Student: What kind of surface does this nanobody cover? The target is an Fe-S metabolism associated domain-containing protein from Dysgonomonas, possibly a single domain of it.

Target sequence: MTLQEKQTEFIELFNSLESWTDRFQFLIDIGSGLDGLPEVMKCTLTQITSCNSRTFFYPSVFDGIVHIRGWSNSAIMSGLIAMLQMIFNGCQVDEIWEAKILNTIDFHLRTDLINNLTEQRKSGLLEMINRVIRL

Starting nanobody: QVQLVESGGGLVQPRGSLRLSCAASGFTFSFYSMSWYRQAPGKEREMVSTINYNGSRTNYSDSVKGRFTISRDNAKNTVYLHMNSLKPEDTAVYYCNAKIAKRNPWGQGTQVTVSS

Co-folded model of the target and the binder:
């Protein structure tokens, strides 16, 4: 599936949940499945500095394919990392570049996440998205 | 099109084992929890087991707990049901299912028959 198809499908899935309690529980549930990061990769270069939690985020490209790894001591931030994996992992990096040029990465707006996170979690999410689109 | 195709059913003796497979296509498999259901003749379809999107959480009905194991392979878009210690009361058509937003597709099912 393309990046835009995955983004659209995620928005539909997330918005089908009836309440913000259910939506946050969904994020917590998917975050509990993160593989995490080796301790050596929990460093200044991977740290998300705009949030209060200990959060590390490592997007990369291998053979033109996007791979996201991350870890957080926050259940919600872990869920946000897992959400970014669901949308971006396995995409061609050219799709990221096209989406940046066309300004079509907007799931955080269309799910209304941006208005339902604490200010620090919002800043952390935006920092993580920015690192993905700059690949 | 969303498709779910069950396979691996058959005739097996009591206390035997069987592995069911469900091949999925037409949606992003790794986004969705998957479930196995079963329906015996004249009975309502009942939940057997569920597995979350990456396999880290599983649930089982009381009637199969300890005997059945659900698993998934997201690289192959496949969910499995490993059935051990089979009993005659496990005889049913087994279906896999995913709750895909506004749709709730079902496959044709696979028949499991446990005969004494």
């Amino acid at each position: 599936m393309t990046l835009q198809e995955k983004q659209t499908e995620f928005i539909e899935l997330f918005n089908s949940l009836e309440s913000w309690t259910d939506r946050f529980q969904f994020l917590i549930d998917i975050g509990s499945g993160l593989d995490g990061l080796p301790e050596v990769m929990k460093c200044t270069l991977t740290q998300i500095t705009s949030c209060n939690s200990r959060t590390f985020f490592y997007p990369s490209v291998f053979d033109g394919i996007v791979h996201i790894r991350g870890w957080s001591n926050s259940a919600i931030m872990s869920g946000l990392i897992a959400m970014l994996q669901m949308i971006f992992n396995g995409c061609q990096v050219d799709e990221i570049w096209e989406a940046k040029i066309l300004n079509t990465i907007d799931f955080h707006l269309r799910t209304d996440l941006i208005n339902n996170l604490t200010e620090q979690r919002k800043s952390g999410l935006l920092e993580m998205i920015n690192r993905v689109i700059r690949l | 099109q969303v498709q779910l195709v069950e396979s691996g059913g058959g005739l097996v003796q009591p206390r035997g084992s069987l592995r069911l497979s469900c091949a999925a296509s037409g949606f992003t498999f790794s986004f969705y929890s998957m479930s196995w259901y079963r329906q015996a003749p004249g009975k309502e379809r009942e939940m057997v087991s569920t597995i979350n999107y990456n396999g880290s959480r599983t649930n089982y009905s009381d009637s199969v707990k300890g005997r059945f194991t659900i698993s998934r392979d997201n690289a192959k878009n496949t969910v499995y049901l490993h059935m051990n210690s089979l009993k005659p009361e496990d005889t049913a058509v087994y279906y896999c299912n995913a709750k895909i937003a506004k749709r709730n597709p079902w496959g044709q099912g696979t028949q499991v028959t446990v005969s004494s």

Tutor: A mostly helical face, with hydrophobic side chains bordered by charged and polar ones. The binder's CDR1 lies against target Glu9, Phe10, Leu13 and Met86, and its CDR2 against Ile30 and Gly33. Numbering runs sequentially along each chain, without an antibody scheme. Every structure and outcome here is a computed prediction, untested by experiment.

Student: What does binder Phe31 to Ile do, in CDR1?

Tutor: The modelled interaction gets weaker. Phe31 rests against target Lys6, Glu9, Phe10 and Met86, whereas the Ile variant cannot be placed reliably. A smaller, branched side chain may cover that patch poorly.

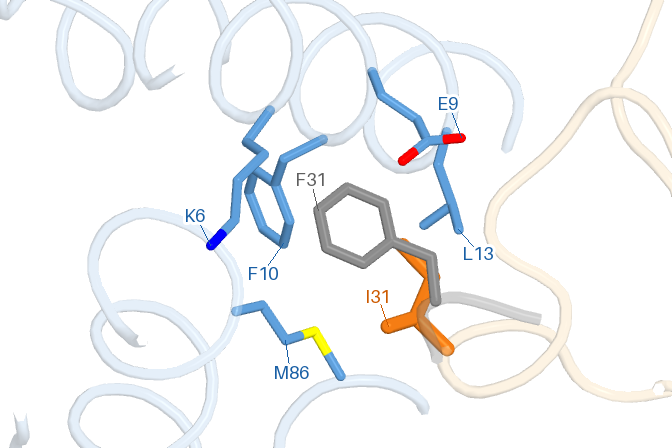
Binder Phe31 to Ile near Lys6, Glu9, Phe10 and Met86, with the old side chain gray, the new one orange and target residues blue. Each close-up shows one of several predicted models, with close polar atoms joined by dashes; a bond that most other predictions lack is treated as absent in the text.

Student: And Phe31 to Asp?

Tutor: A predicted loss, with no dependable binding position. Asp would put a negative charge beside target Glu9 and on largely nonpolar surface, both probably costly.

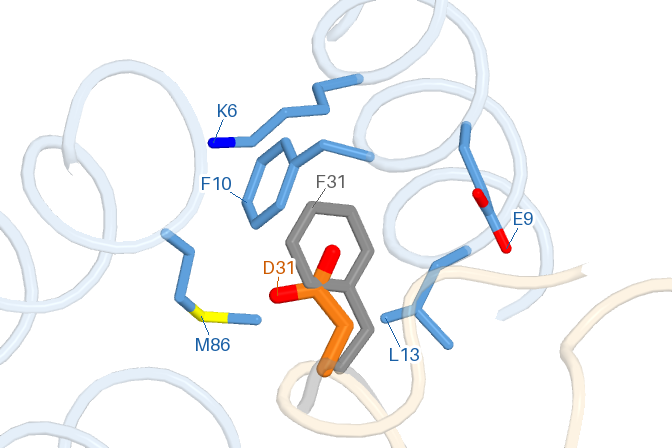
Phe31 to Asp, overlaid on the earlier pose near target Glu9, Phe10 and Met86.

Student: What about Thr28 to Phe and Phe31 to Ile, with Arg57 to Tyr in CDR2?

Tutor: The calculation disfavors them, leaving the placement uncertain. Binder Thr28 normally touches target Met1 and hydrogen-bonds to Glu9, which a Phe side chain cannot do. Arg57 only grazes target Asp29 and Ser32. Ile31 loses by itself, so the other substitutions cannot be judged.

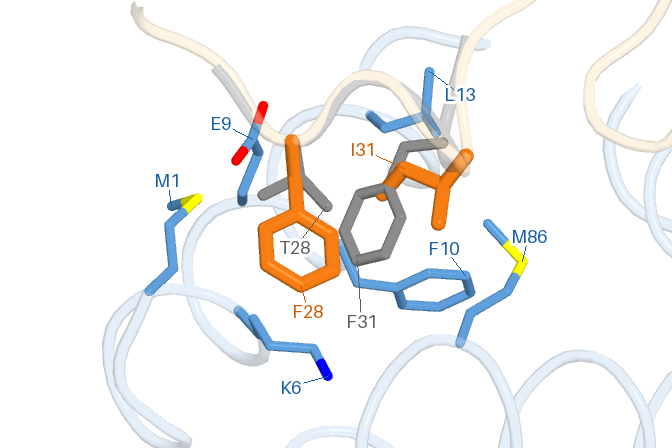
Phe31 to Ile and Thr28 to Phe, overlaid on the earlier pose near target Met1, Glu9 and Phe10.

Student: Phe31 to Leu, Tyr32 to Ile and Ser56 to Ala?

Tutor: These are computed to be unfavorable, and no clear pose emerges. Both CDR1 rings go, including Tyr32, which hydrogen-bonds to target Glu9 and leans on Leu13. Ser56 merely brushes target Gly33. Their separate effects are unknown.

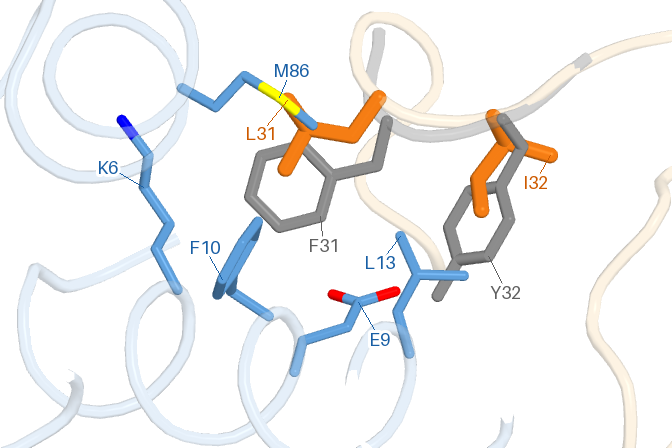
Phe31 to Leu and Tyr32 to Ile, overlaid on the earlier pose near target Glu9, Phe10 and Leu13.

Student: Phe27 to Ile, Thr28 to Ile and Tyr32 to Phe, all in CDR1?

Tutor: Predicted binding weakens, and the arrangement becomes uncertain. Phe27 hardly reaches target Glu9, but the other substitutions remove hydroxyls that bond to that carboxylate, a plausible cost.

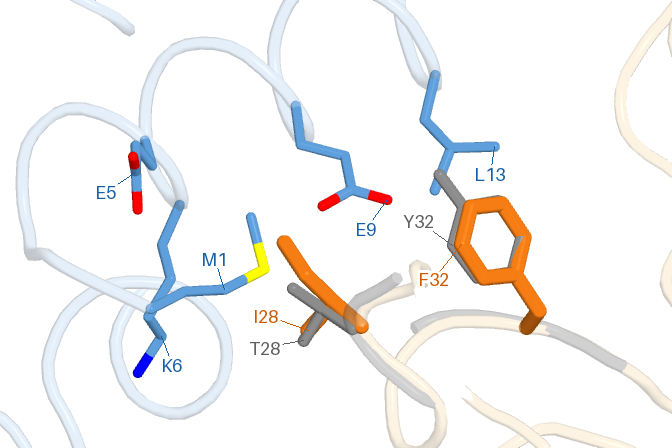
Thr28 to Ile and Tyr32 to Phe, overlaid on the earlier pose near target Met1, Glu9 and Leu13.

Student: In CDR2, how does Asn54 to Phe fare?

Tutor: It gives a predicted loss. Asn54 hydrogen-bonds to the backbone of target Gly33. The Phe ring cannot, and the variant has no trustworthy pose.

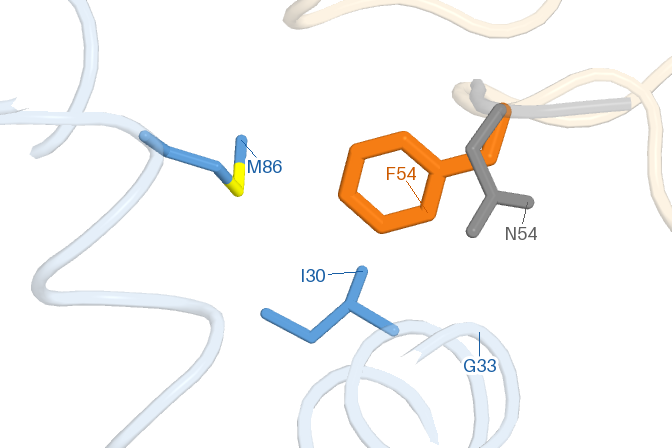
Asn54 to Phe near target Ile30, Gly33 and Met86.

Student: And Phe31 to Leu alone?

Tutor: The modelled interaction weakens, without a settled position. As with Ile, hydrophobicity alone seems insufficient to replace a broad ring over target Phe10 and Met86.

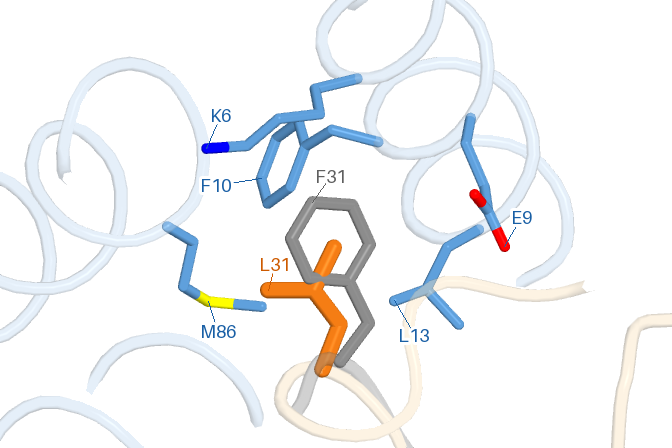
Phe31 to Leu, overlaid on the earlier pose near target Lys6, Phe10 and Met86.

Student: Asn54 to Tyr?

Tutor: It is disfavored by the calculation and cannot be positioned with confidence. Tyr offers a hydroxyl, but probably too far out to replace the amide at target Gly33. The starting design remains the incumbent.

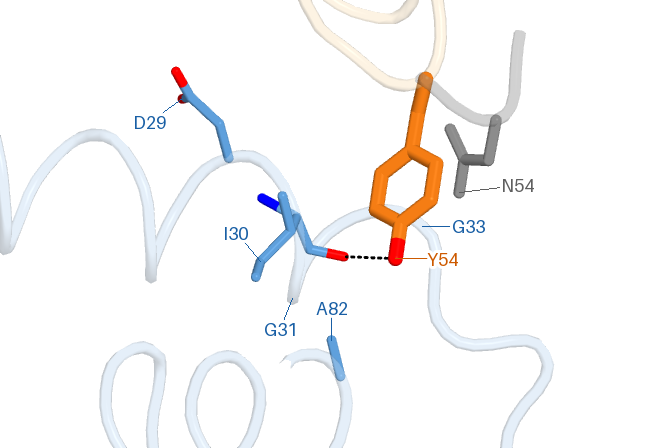
Asn54 to Tyr near target Asp29, Ile30 and Gly33.

Student: Next door, Tyr53 to Trp?

Tutor: The modelled interaction gets stronger. Like Tyr, Trp lies against target Ile30 and hydrogen-bonds to its backbone, but it also reaches Ala82 and Met86. The larger ring probably buries more hydrophobic surface. Binder Ser56 and Arg57 also settle against target Gly33 and Ser32, respectively. This variant becomes the incumbent.

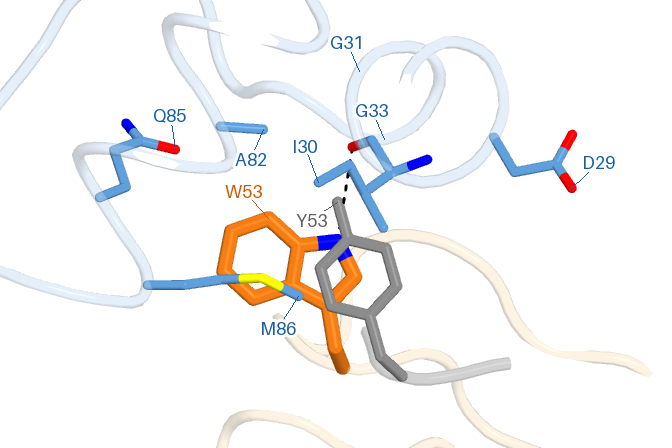
Tyr53 to Trp near target Ile30, Ala82 and Met86.

Student: On that background, Phe27 to Val, Tyr32 to Pro and Ser56 to Thr?

Tutor: A large predicted loss, with no reliable pose. Pro removes the Tyr32 bond to target Glu9 and may distort CDR1. Thr could disturb the bond Ser56 now makes to the target's Gly33 backbone. No single substitution can be blamed.

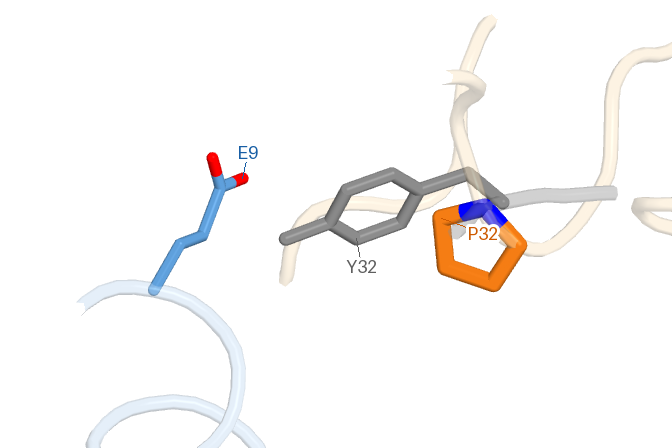
Tyr32 to Pro, overlaid on the earlier pose near target Glu9.

Student: Thr28 to Ser?

Tutor: That is computed to be strongly unfavorable. Thr28 touches target Met1 and bonds to Glu9 through both side chain and backbone; with Ser, the placement is uncertain. The hydroxyl remains, so the missing methyl may matter for packing or loop shape.

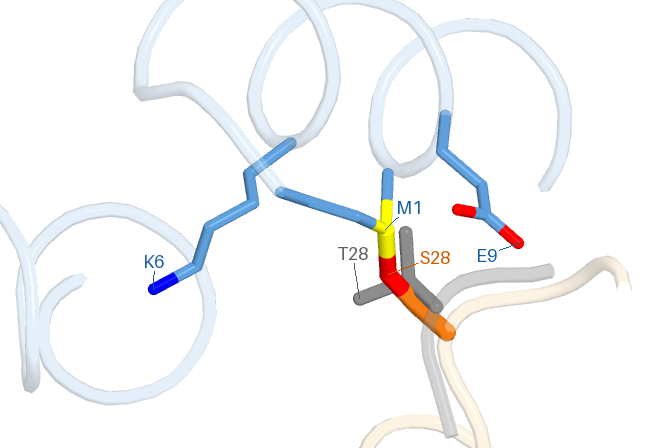
Thr28 to Ser near target Met1, Lys6 and Glu9.

Student: Phe31 to Tyr?

Tutor: The modelled interaction gets much weaker, and no convincing pose remains. The added hydroxyl may not fit where Phe meets target Lys6, Glu9, Phe10 and Met86, at least in this arrangement.

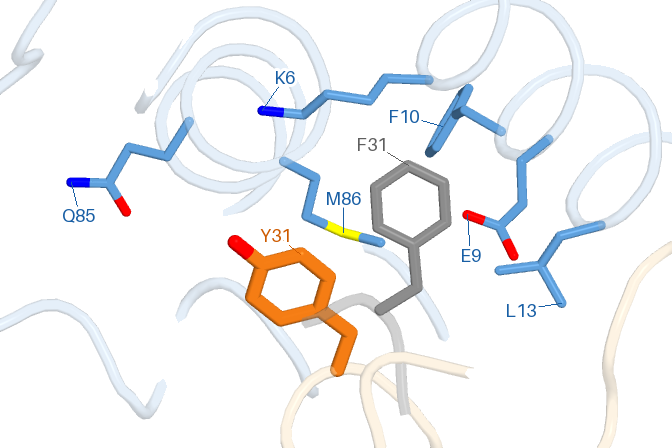
Phe31 to Tyr near target Lys6, Glu9, Phe10 and Met86.

Student: What about Phe27 to Leu, Phe31 to Tyr and Ser56 to Trp together?

Tutor: A large predicted gain, making this the incumbent. The binder shifts. Tyr31 leaves target Lys6, hydrogen-bonds to Glu9 and contacts Phe10, Leu13, Phe26 and Met86. Trp56 trades the Gly33 contacts for packing against target Asp35, while Leu27 makes no lasting contact. Binder Thr28 loses Met1 and its hydrogen bonds but rests against Glu9, and Ile100 in CDR3 meets target Leu13 and Phe26.

Since Tyr31 alone loses, one or both companion substitutions presumably permit a pose that accommodates it.

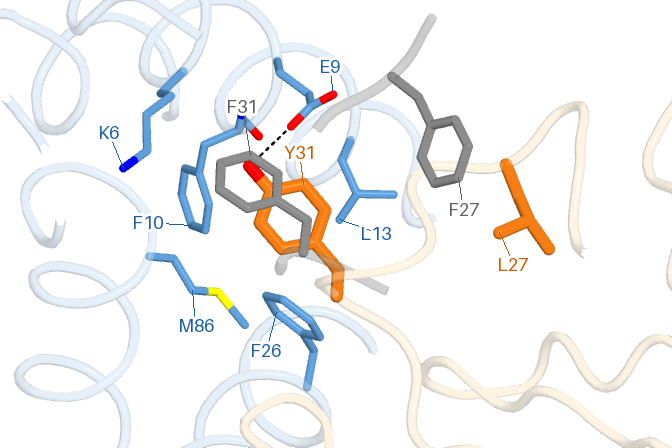
Phe31 to Tyr and Phe27 to Leu near target Glu9, Phe10, Leu13 and Phe26.

Student: From there, Tyr31 to Asn?

Tutor: The calculation strongly disfavors it, and the pose is no longer dependable. Asn can hydrogen-bond, but is probably too short and polar to span target Phe10, Leu13, Phe26 and Met86.

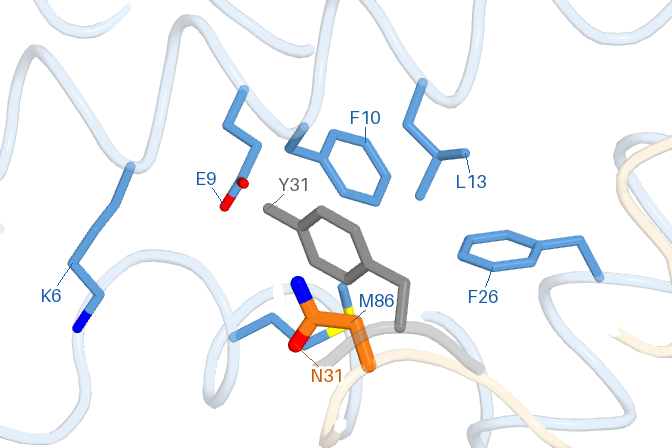
Tyr31 to Asn near target Phe10, Leu13, Phe26 and Met86.

Student: Trp56 to Glu?

Tutor: Predicted binding is essentially unchanged, and the incumbent keeps Trp. Glu replaces packing on target Asp35 with a nearby like charge, and binder Asn54 loses its bond to Gly33. The contacts do not explain this tolerance, though solvent may screen the charges.

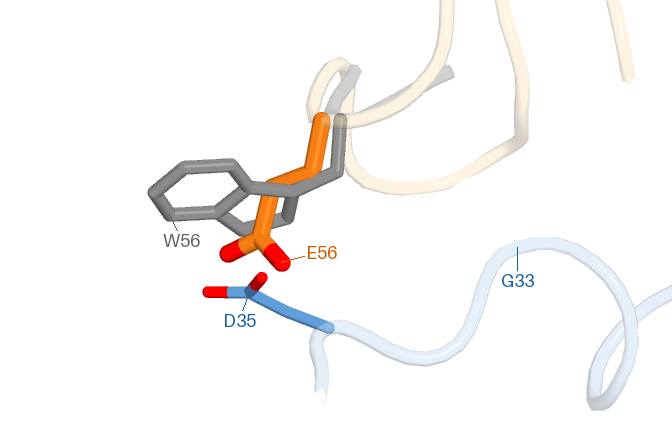
Trp56 to Glu near target Gly33 and Asp35.

Student: In CDR3, Ala101 to Val?

Tutor: The calculation favors it, so Val is carried forward. Ala touches target Asp22; Val keeps that and reaches Phe26. The added nonpolar contact apparently outweighs binder Arg103 no longer packing against target Ser16.

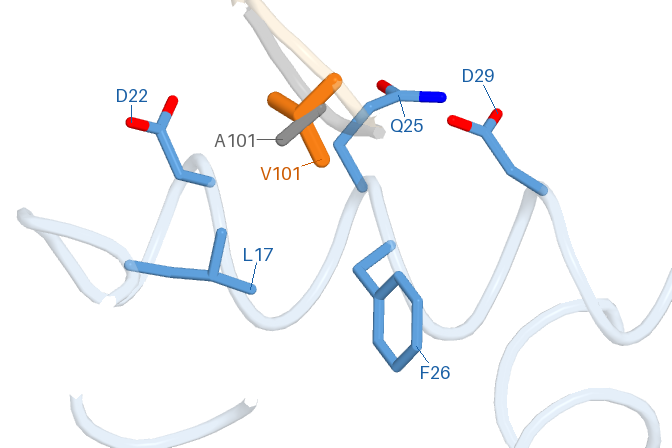
Ala101 to Val near target Asp22 and Phe26.

Student: Asn52 to Ser, in CDR2?

Tutor: The modelled interaction becomes far weaker. Either residue only skims target Gly33, so direct contacts do not explain it. Elsewhere, binder Ile100 loses target Leu13 and Phe26, and Arg103 loses its bond to the Ser16 backbone. New contacts, binder Tyr32 with Leu13, Arg57 with the Leu34 backbone and Lys99 with Asp29, apparently do not compensate. Asn52 may support the loop arrangement.

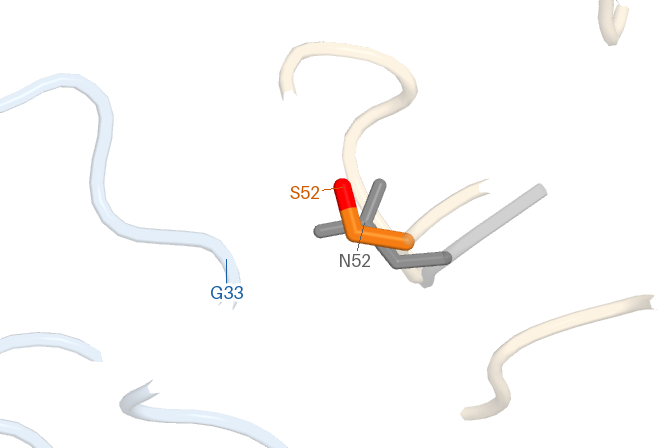
Asn52 to Ser near target Gly33.

Student: And Asn52 to Ser with Ile100 to Thr and Arg103 to Thr?

Tutor: A large predicted loss against the incumbent. Neither Thr holds the target: Ile100's packing on Leu13 and Phe26 goes, as do Arg103's bonds to Ser16. Binder Lys102 also loses its salt bridge to target Asp22. Ser52 is costly alone, so the threonines' share is unclear.

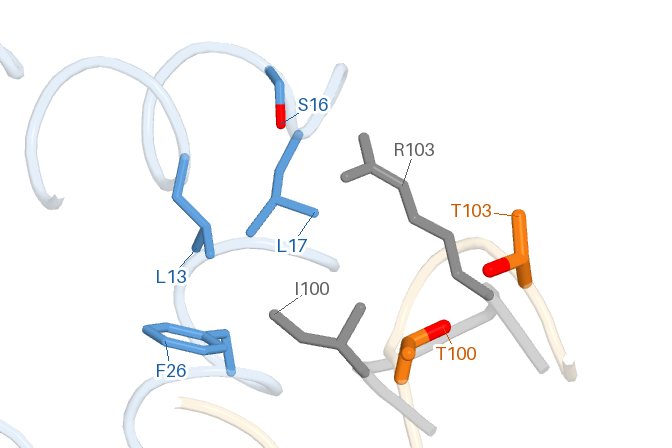
Arg103 to Thr and Ile100 to Thr near target Leu13, Ser16 and Phe26.

Student: Which design comes out best?

Tutor: The one combining Phe27 to Leu, Phe31 to Tyr, Tyr53 to Trp, Ser56 to Trp and Ala101 to Val. Its predicted interaction is much stronger than the starting one, with a confidently modelled interface.

Final sequence: QVQLVESGGGLVQPRGSLRLSCAASGLTFSYYSMSWYRQAPGKEREMVSTINWNGWRTNYSDSVKGRFTISRDNAKNTVYLHMNSLKPEDTAVYYCNAKIVKRNPWGQGTQVTVSS

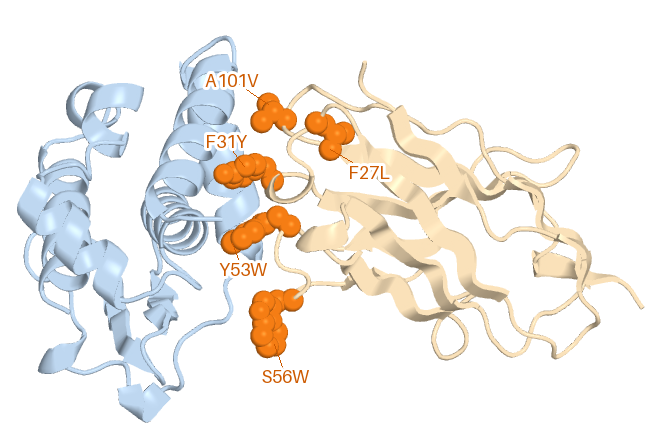
The final complex, target pale blue and binder pale orange, with side chains that differ from the start as orange spheres.

Student: So what does this target want from a binder?

Tutor: The predictions favor covering its hydrophobic surface while pairing the polar border. Binder position 31 wants an aromatic ring over target Phe10 and Met86, with Tyr bonding to Glu9 but favored only alongside Leu27 and Trp56 when first introduced. Position 53 favors Trp against target Ile30, Ala82 and Met86. Nonpolar Ile100 and Val101 cover target Phe26, while Lys102 and Arg103 pair with Asp22 and Ser16, though of these CDR3 residues only Val101 is assessed alone.

The predictions also favor keeping binder Thr28, Asn52 and Asn54, while position 56 tolerates Trp or Glu. They disfavor aliphatic or small polar residues at 31, bulky rings at 54, and shrinking Asn52 just because it makes little contact.